# Designing a minibinder for a Prevotellaceae lipocalin-like domain-containing protein

Target sequence: MRILKLLPLLFGMMLMTACDNNDDEWELSEIEGLQGHWALERVGYFGNPLEFKRGQIVYLFTSDNKMIVNATIDNPPLFKQGIHNYNYKLGTEKITIDGIEFGFRLDGHQMTIVEPGASYDAGGIFDFVKVKK

Starting binder sequence: QSVSIDEEYRFFKKFHEYMSEDDFDGAYELYKNMIKKAGLDLSEDEVEKRFRKVVDKFYYYEELAKELQ

This is the structural model for those sequences.
């Protein structure tokens, strides 16, 4: 079954495409480091992992300590749907986003963010891959 | 004390295996061990109450995963 997403909305002409077939648009980045675009691939909970298509949820980390979330799906995990800015601060194996301290691991082109209480309060483990703009 | 990210992945994987086989006793023992590793000093009654919430969330996330697929 194919979902058609080409219907223009009031802001649709200003904005963008939420494409189901966009692997080519969200190519993997060869540039290491936190700053840049990160596509959420999977969130692990106590159940089956939630898997996401590349581009459905993208975090952008900027040099001025902003994290910009672009979440196009309904009921995204962690941060609300739409485009929103949050402040972030890196620490030792942690990242604080919007005042919440998360576990953090950066491994080349892969990033992991861990909600507080993942193992005992059913928080999620968020796995990202770095992508090109 | 904190649990490493690798330990959390192993925990989720094993917990899912127990739950998939309806082995709730195995899941509970695993959960108790993770509570201890996380450094939480909770009574058995509190651990059991939290475990029941985690089981409820397990089924919620299972349903959510179906909606995303």
């Amino acid at each position: 079954m194919r979902i058609l997403k080409l219907l223009p909305l009031l802001f649709g002409m200003m904005l963008m495409t939420a494409c189901d077939n966009n692997d080519d648009e969200w190519e993997l980045s060869e540039i290491e480091g936190l700053q840049g675009h990160w596509a959420l691939e999977r969130v692990g909970y106590f159940g089956n992992p939630l898997e996401f298509k590349r581009g459905q949820i993208v975090y952008l980390f900027t040099s001025d300590n902003k994290m910009i979330v672009n979440a196009t799906i309904d009921n995204p995990p962690l941060f609300k749907q739409g485009i929103h800015n949050y402040n972030y601060k890196l620490g030792t194996e942690k990242i604080t986003i919007d005042g919440i301290e998360f576990g953090f691991r950066l491994d080349g082109h892969q990033m992991t963010i861990v909600e507080p209480g993942a193992s005992y309060d059913a928080g999620g483990i968020f796995d990202f891959v770095k992508v090109k703009k | 004390q904190s649990v490493s990210i690798d330990e959390e992945y192993r925990f989720f994987k094993k917990f899912h295996e127990y739950m998939s086989e309806d082995d709730f006793d195995g899941a509970y023992e695993l959960y108790k061990n993770m509570i201890k590793k996380a450094g939480l000093d909770l009574s058995e009654d509190e651990v059991e109450k939290r475990f029941r919430k985690v089981v409820d969330k397990f089924y919620y996330y299972e349903e959510l995963a179906k909606e995303l697929q």

Every structure here is a computed model, and every effect on binding is predicted from those models rather than measured.

## Around the target's F46 and R105

Is binding stronger or weaker when the binder carries F12L and R50E?

Prediction: Weaker. In the parent sequence, F12 on helix 1 rests against target G44, Y45, F46, A118 and I125, while R50 on helix 3 forms a salt bridge with target D121. The variant has no reliable modelled pose. Placing glutamate near aspartate could cause repulsion, but the smaller leucine may also contribute.

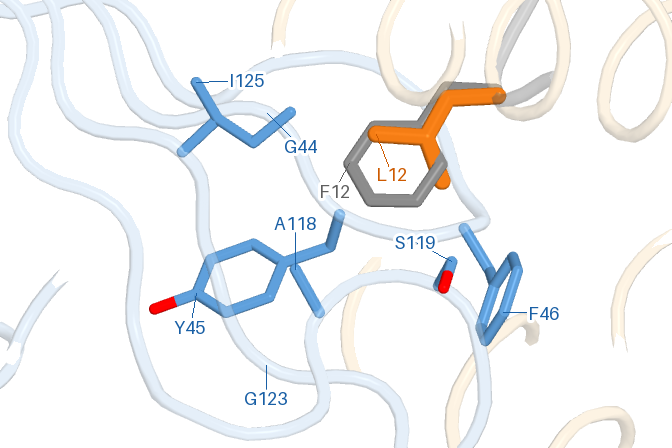
F12L near target Y45, F46 and I125, overlaid on the parent's pose, with the old side chain gray, the new one orange and target residues blue. These views use one predicted model apiece and draw its polar contacts as dashes; the description keeps to bonds found in a majority of the models.

Would F58H with Y61K help or hurt the interaction?

Prediction: Hurt. On helix 3, F58 lies against target F46 and G47, and Y61 against target Y45. With these more polar replacements, the binder's placement becomes uncertain. Lost hydrophobic packing is plausible, though neither mutation is tested alone.

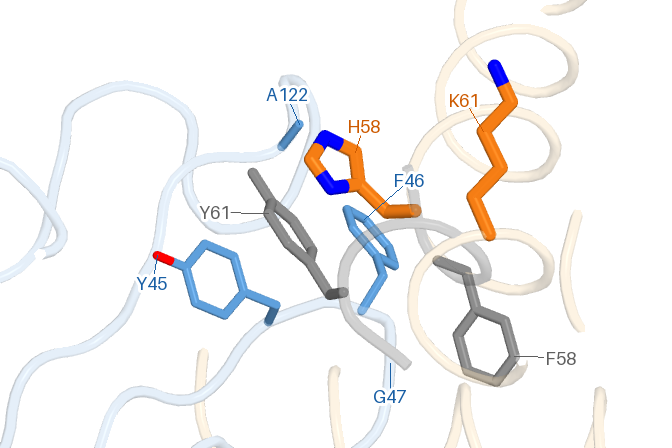
F58H and Y61K beside target Y45, F46 and G47.

How do I5F, E8D, M34S and F58S together affect complex formation?

Prediction: It is essentially unaffected, so the parent sequence stays. On helix 1, F5 keeps isoleucine's contacts with target T112 and V114 but loses R105, and D8 hydrogen-bonds to target S119, where glutamate packed. S34 on helix 2 remains peripheral, and S58 still meets target F46. The pose shifts and binder D6 loses its salt bridge to target R105, so gains and losses may cancel.

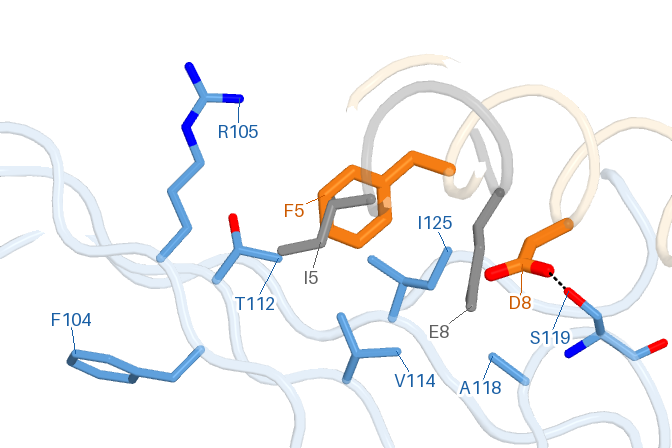
I5F and E8D with target R105, T112, V114 and S119.

Which word fits binding with F12M, stronger or weaker?

Prediction: Neither; it is about equal, and F12 is retained. Methionine reaches the same target residues as phenylalanine, suggesting that a long, flexible hydrophobic side chain can stand in for the ring.

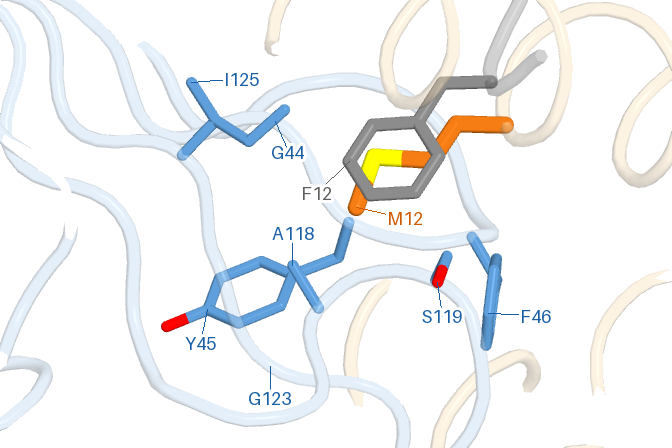
F12M among target G44, Y45, F46, A118 and I125.

Do I5S, F15M, F58G and E62A help or hurt?

Prediction: They hurt. In the parent sequence, I5 sits against target R105, T112 and V114, F15 and F58 both touch target F46, and E62 hydrogen-bonds to target N48. No dependable pose emerges after the mutations. Trimming so many side chains may remove too much contact surface, and glycine may also destabilize helix 3.

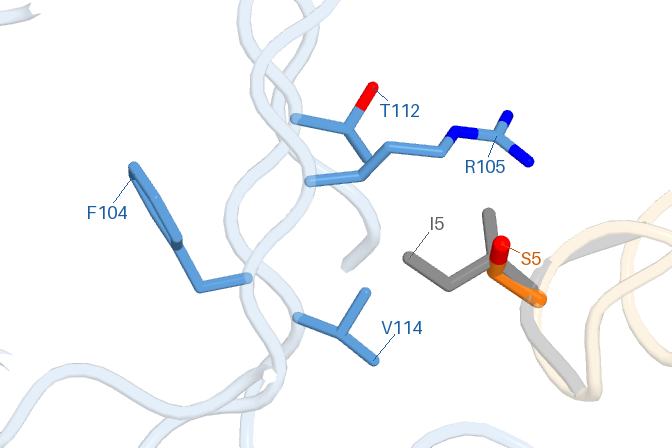
I5S overlaid on the parent's pose near target R105, T112 and V114.

## The target's D74 and Y120 loops and the F46 region

What does E67Q do to complex formation?

Prediction: It is strongly favoured, and this design becomes the parent sequence. E67 on helix 3 has no steady partner, whereas Q67 packs against target D74 and hydrogen-bonds to its backbone. The neutral amide can donate a hydrogen bond and probably avoids repulsion from the aspartate. The pose also shifts: binder K57 gains a salt bridge to target E115, while binder I5 leaves its patch.

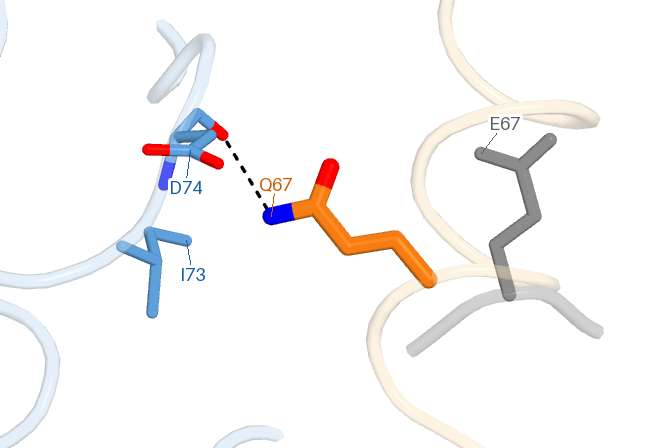
E67Q next to target I73 and D74.

Is binding stronger or weaker with Q1S, F15L, M19L and M34F?

Prediction: Stronger, and all four mutations carry forward. Position 1 stays clear of the target. L15 preserves contact with target F46, which L19 now just brushes. F34 lies against target Y120, as methionine did. Ring-to-ring packing there may help, but the contacts change little and no single mutation can take the credit.

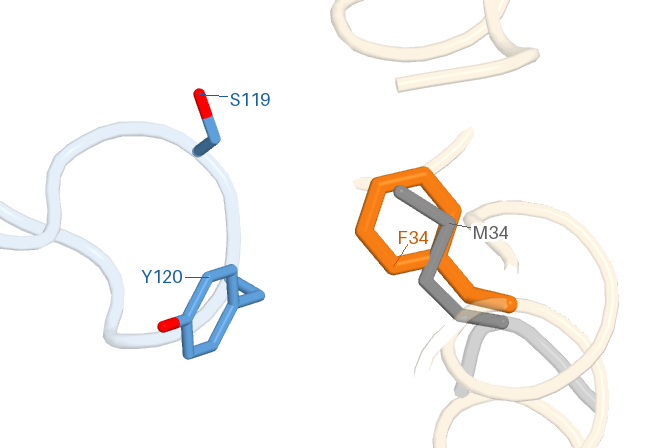
M34F beside target S119 and Y120.

Would V54F help or hurt the interaction?

Prediction: It hurts badly. V54 on helix 3 nestles against target F46, D121 and A122. Phenylalanine keeps these neighbours and adds target Y120, but binder E8, F12 and K13 each lose packing. The bulky ring may wedge helix 1 away from its preferred position.

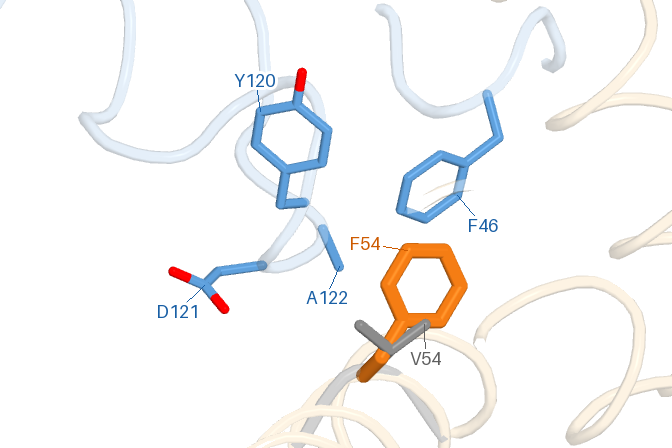
V54F among target F46, Y120, D121 and A122.

How does complex formation respond to L19K?

Prediction: It is strongly disfavoured. L19 on helix 1 only grazes target F46, and lysine makes no lasting target contact. Binder K13 also loses its hydrogen bond to target N48. These small changes hardly explain so large an effect; perhaps a nonpolar residue here supports the binder's own fold.

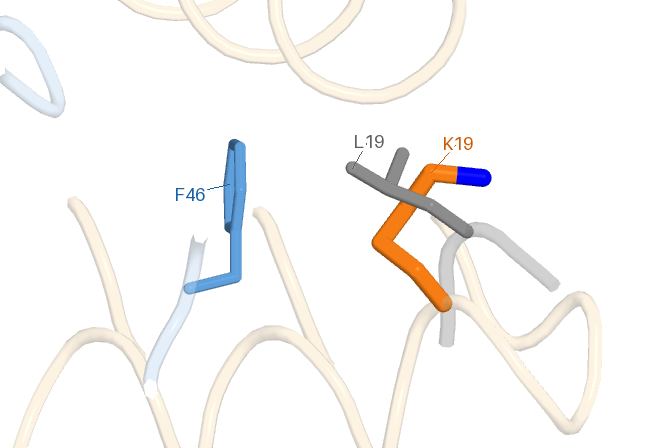
L19K near target F46.

Does pairing H16G with K57R make binding stronger or weaker?

Prediction: Neither, really, so the parent sequence stands. Glycine gives up most of histidine's contact with target F46. Arginine keeps the salt bridge to target E115 and adds a hydrogen bond to the backbone of target D121. One mutation may offset the other.

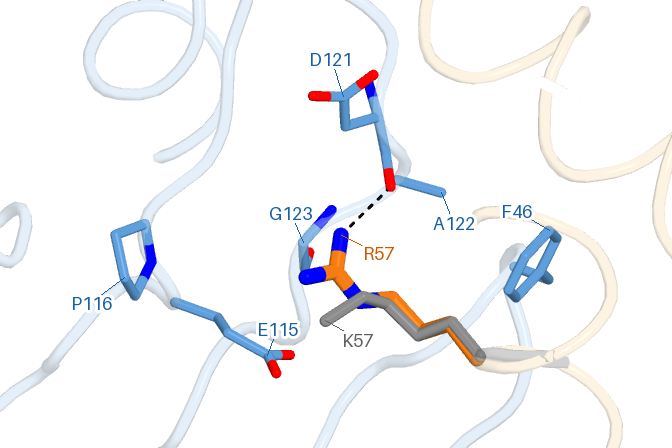
K57R with target E115, D121, A122 and G123.

Would E8T, L40W, R50F and Q67Y together help or hurt?

Prediction: They hurt a great deal. T8 loses touch with target S119. W40, in a binder loop, and F50 both meet target Y120, while binder F34 loses its contact there. Gone too are R50's salt bridge to target D121 and Q67's hydrogen bond to target D74. The added rings apparently fail to repay these losses, though the causes cannot be separated.

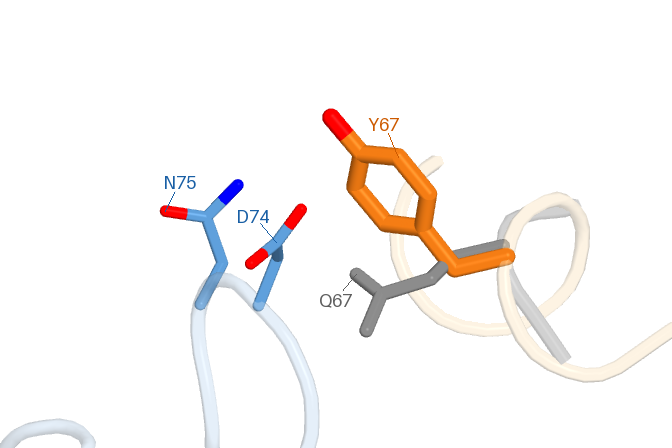
Q67Y beside target D74 and N75.

## Along the target's Y45 strand and S119 loop

What is the effect of Y61V with A65E on complex formation?

Prediction: It is favoured, and both mutations join the parent sequence. Y61 touches target V43 and Y45, while valine keeps only Y45. E65 packs against target L50, which alanine scarcely reached. Binder K57 now also lies against target Y45 and F46, so the smaller valine may make room for it, although glutamate could contribute as well.

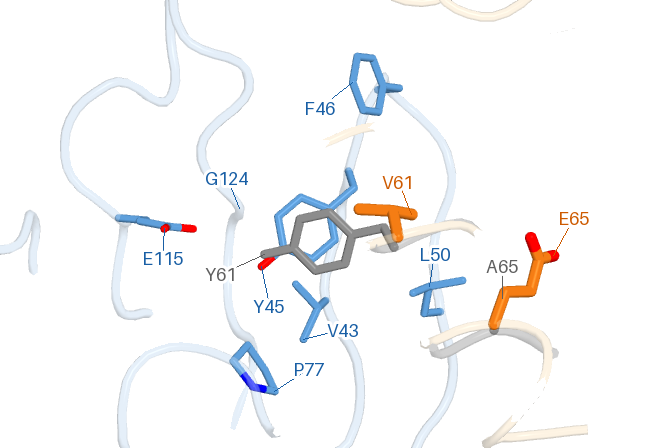
Y61V and A65E with target V43, Y45, F46 and L50.

Is binding stronger or weaker with V54G and L68E?

Prediction: About equal, and neither mutation is kept. Glycine retains only faint contact with target F46 and A122, and E68 gives up leucine's packing against target F52. The binder adopts a different pose, so the tie does not show that these side chains are dispensable in the parent's arrangement.

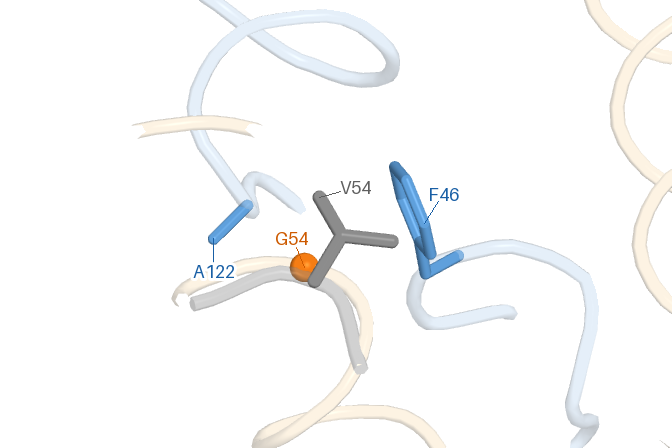
V54G near target F46 and A122.

Do E8K and K13R help or hurt the interaction?

Prediction: They help, and the design becomes the parent sequence. K8 keeps glutamate's hydrogen bond to target S119 and extends its packing to target Y120. R13, like lysine, rests on target G47 and hydrogen-bonds to target N48. The extra packing or the more positive charge near an acidic target loop could explain the gain.

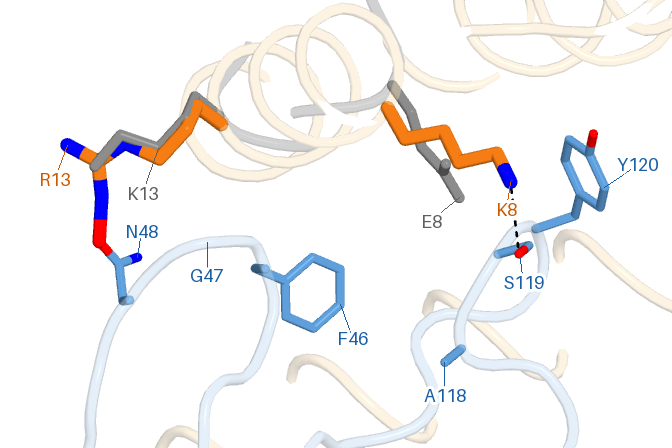
E8K and K13R with target G47, N48, S119 and Y120.

How do K8H and F58V affect complex formation?

Prediction: It is heavily disfavoured. Histidine still touches target S119 and Y120 but lacks lysine's hydrogen bond. V58, like phenylalanine, meets target F46, yet binder V54 and K57 lose contact with that ring. Either mutation could be responsible, and the earlier tie in a design containing F58S cautions against blaming size alone.

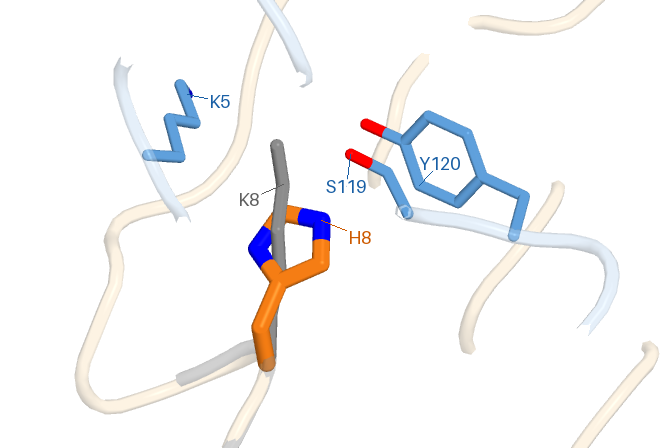
K8H beside target S119 and Y120.

Does V61I give stronger or weaker binding?

Prediction: Weaker. Isoleucine keeps valine's contact with target Y45 and also reaches target F46, but binder K57 loses F46 and binder Y60 loses target P77. Even one extra carbon may crowd the neighbouring side chains.

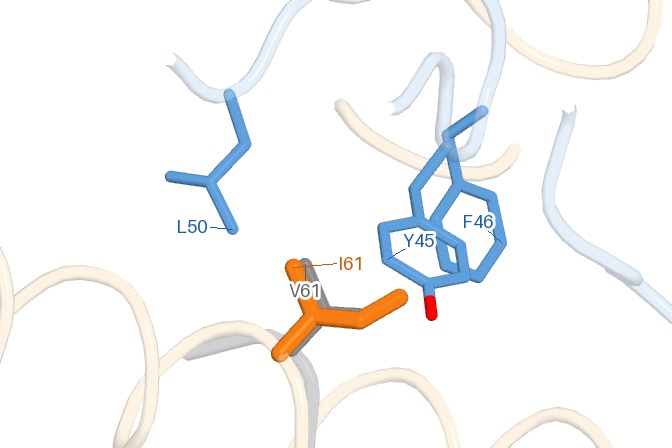
V61I with target Y45, F46 and L50.

## What this target wants

The best design carries Q1S, E8K, K13R, F15L, M19L, M34F, Y61V, A65E and E67Q. Its modelled interface is confident, and it is predicted to bind far better than the starting binder.

Final binder sequence: SSVSIDEKYRFFRKLHEYLSEDDFDGAYELYKNFIKKAGLDLSEDEVEKRFRKVVDKFYYVEELEKQLQ

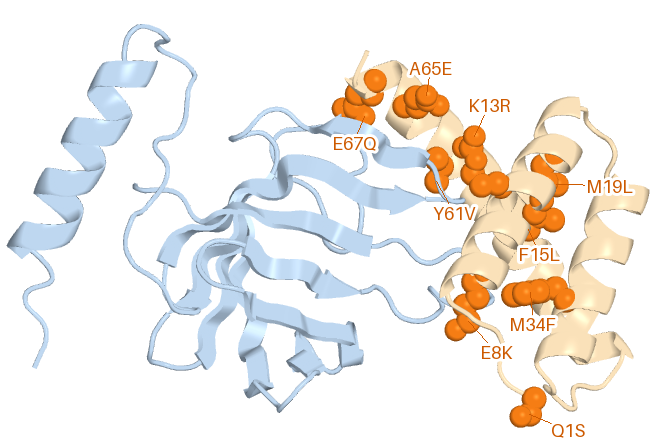
The final complex, with the target pale blue, the binder pale orange and side chains that differ from the start as orange spheres.

The predictions favour hydrophobic packing around two target rings. Target F46 is covered by binder F12, H16, V54 and F58, along with the stem of K57. Target Y120 is surrounded by binder F12, F34, I35, A38 and L40. Fit seems to matter more than bulk: valine does better than phenylalanine at binder position 54 and better than isoleucine at 61, while position 12 tolerates methionine in the pose where it is tested.

Around this core, the models favour well-placed hydrogen-bond donors and positive charges. The clearest single gain comes from neutral Q67 meeting the backbone of target D74. Binder R50 and K57 pair with target D121 and E115, while binder K8, R13 and Y31 hydrogen-bond to target S119, N48 and D121, respectively. Further along helix 3, Y60 engages target N75 to P77, L64 and E65 cover target L50, and L68 meets target F52.

The predictions argue against glutamate at binder position 67, lysine at 19, and enlarging the valines at 54 or 61. More tentatively, since the evidence comes from combined mutations, they discourage giving up R50's salt bridge or the hydrogen bond from position 8.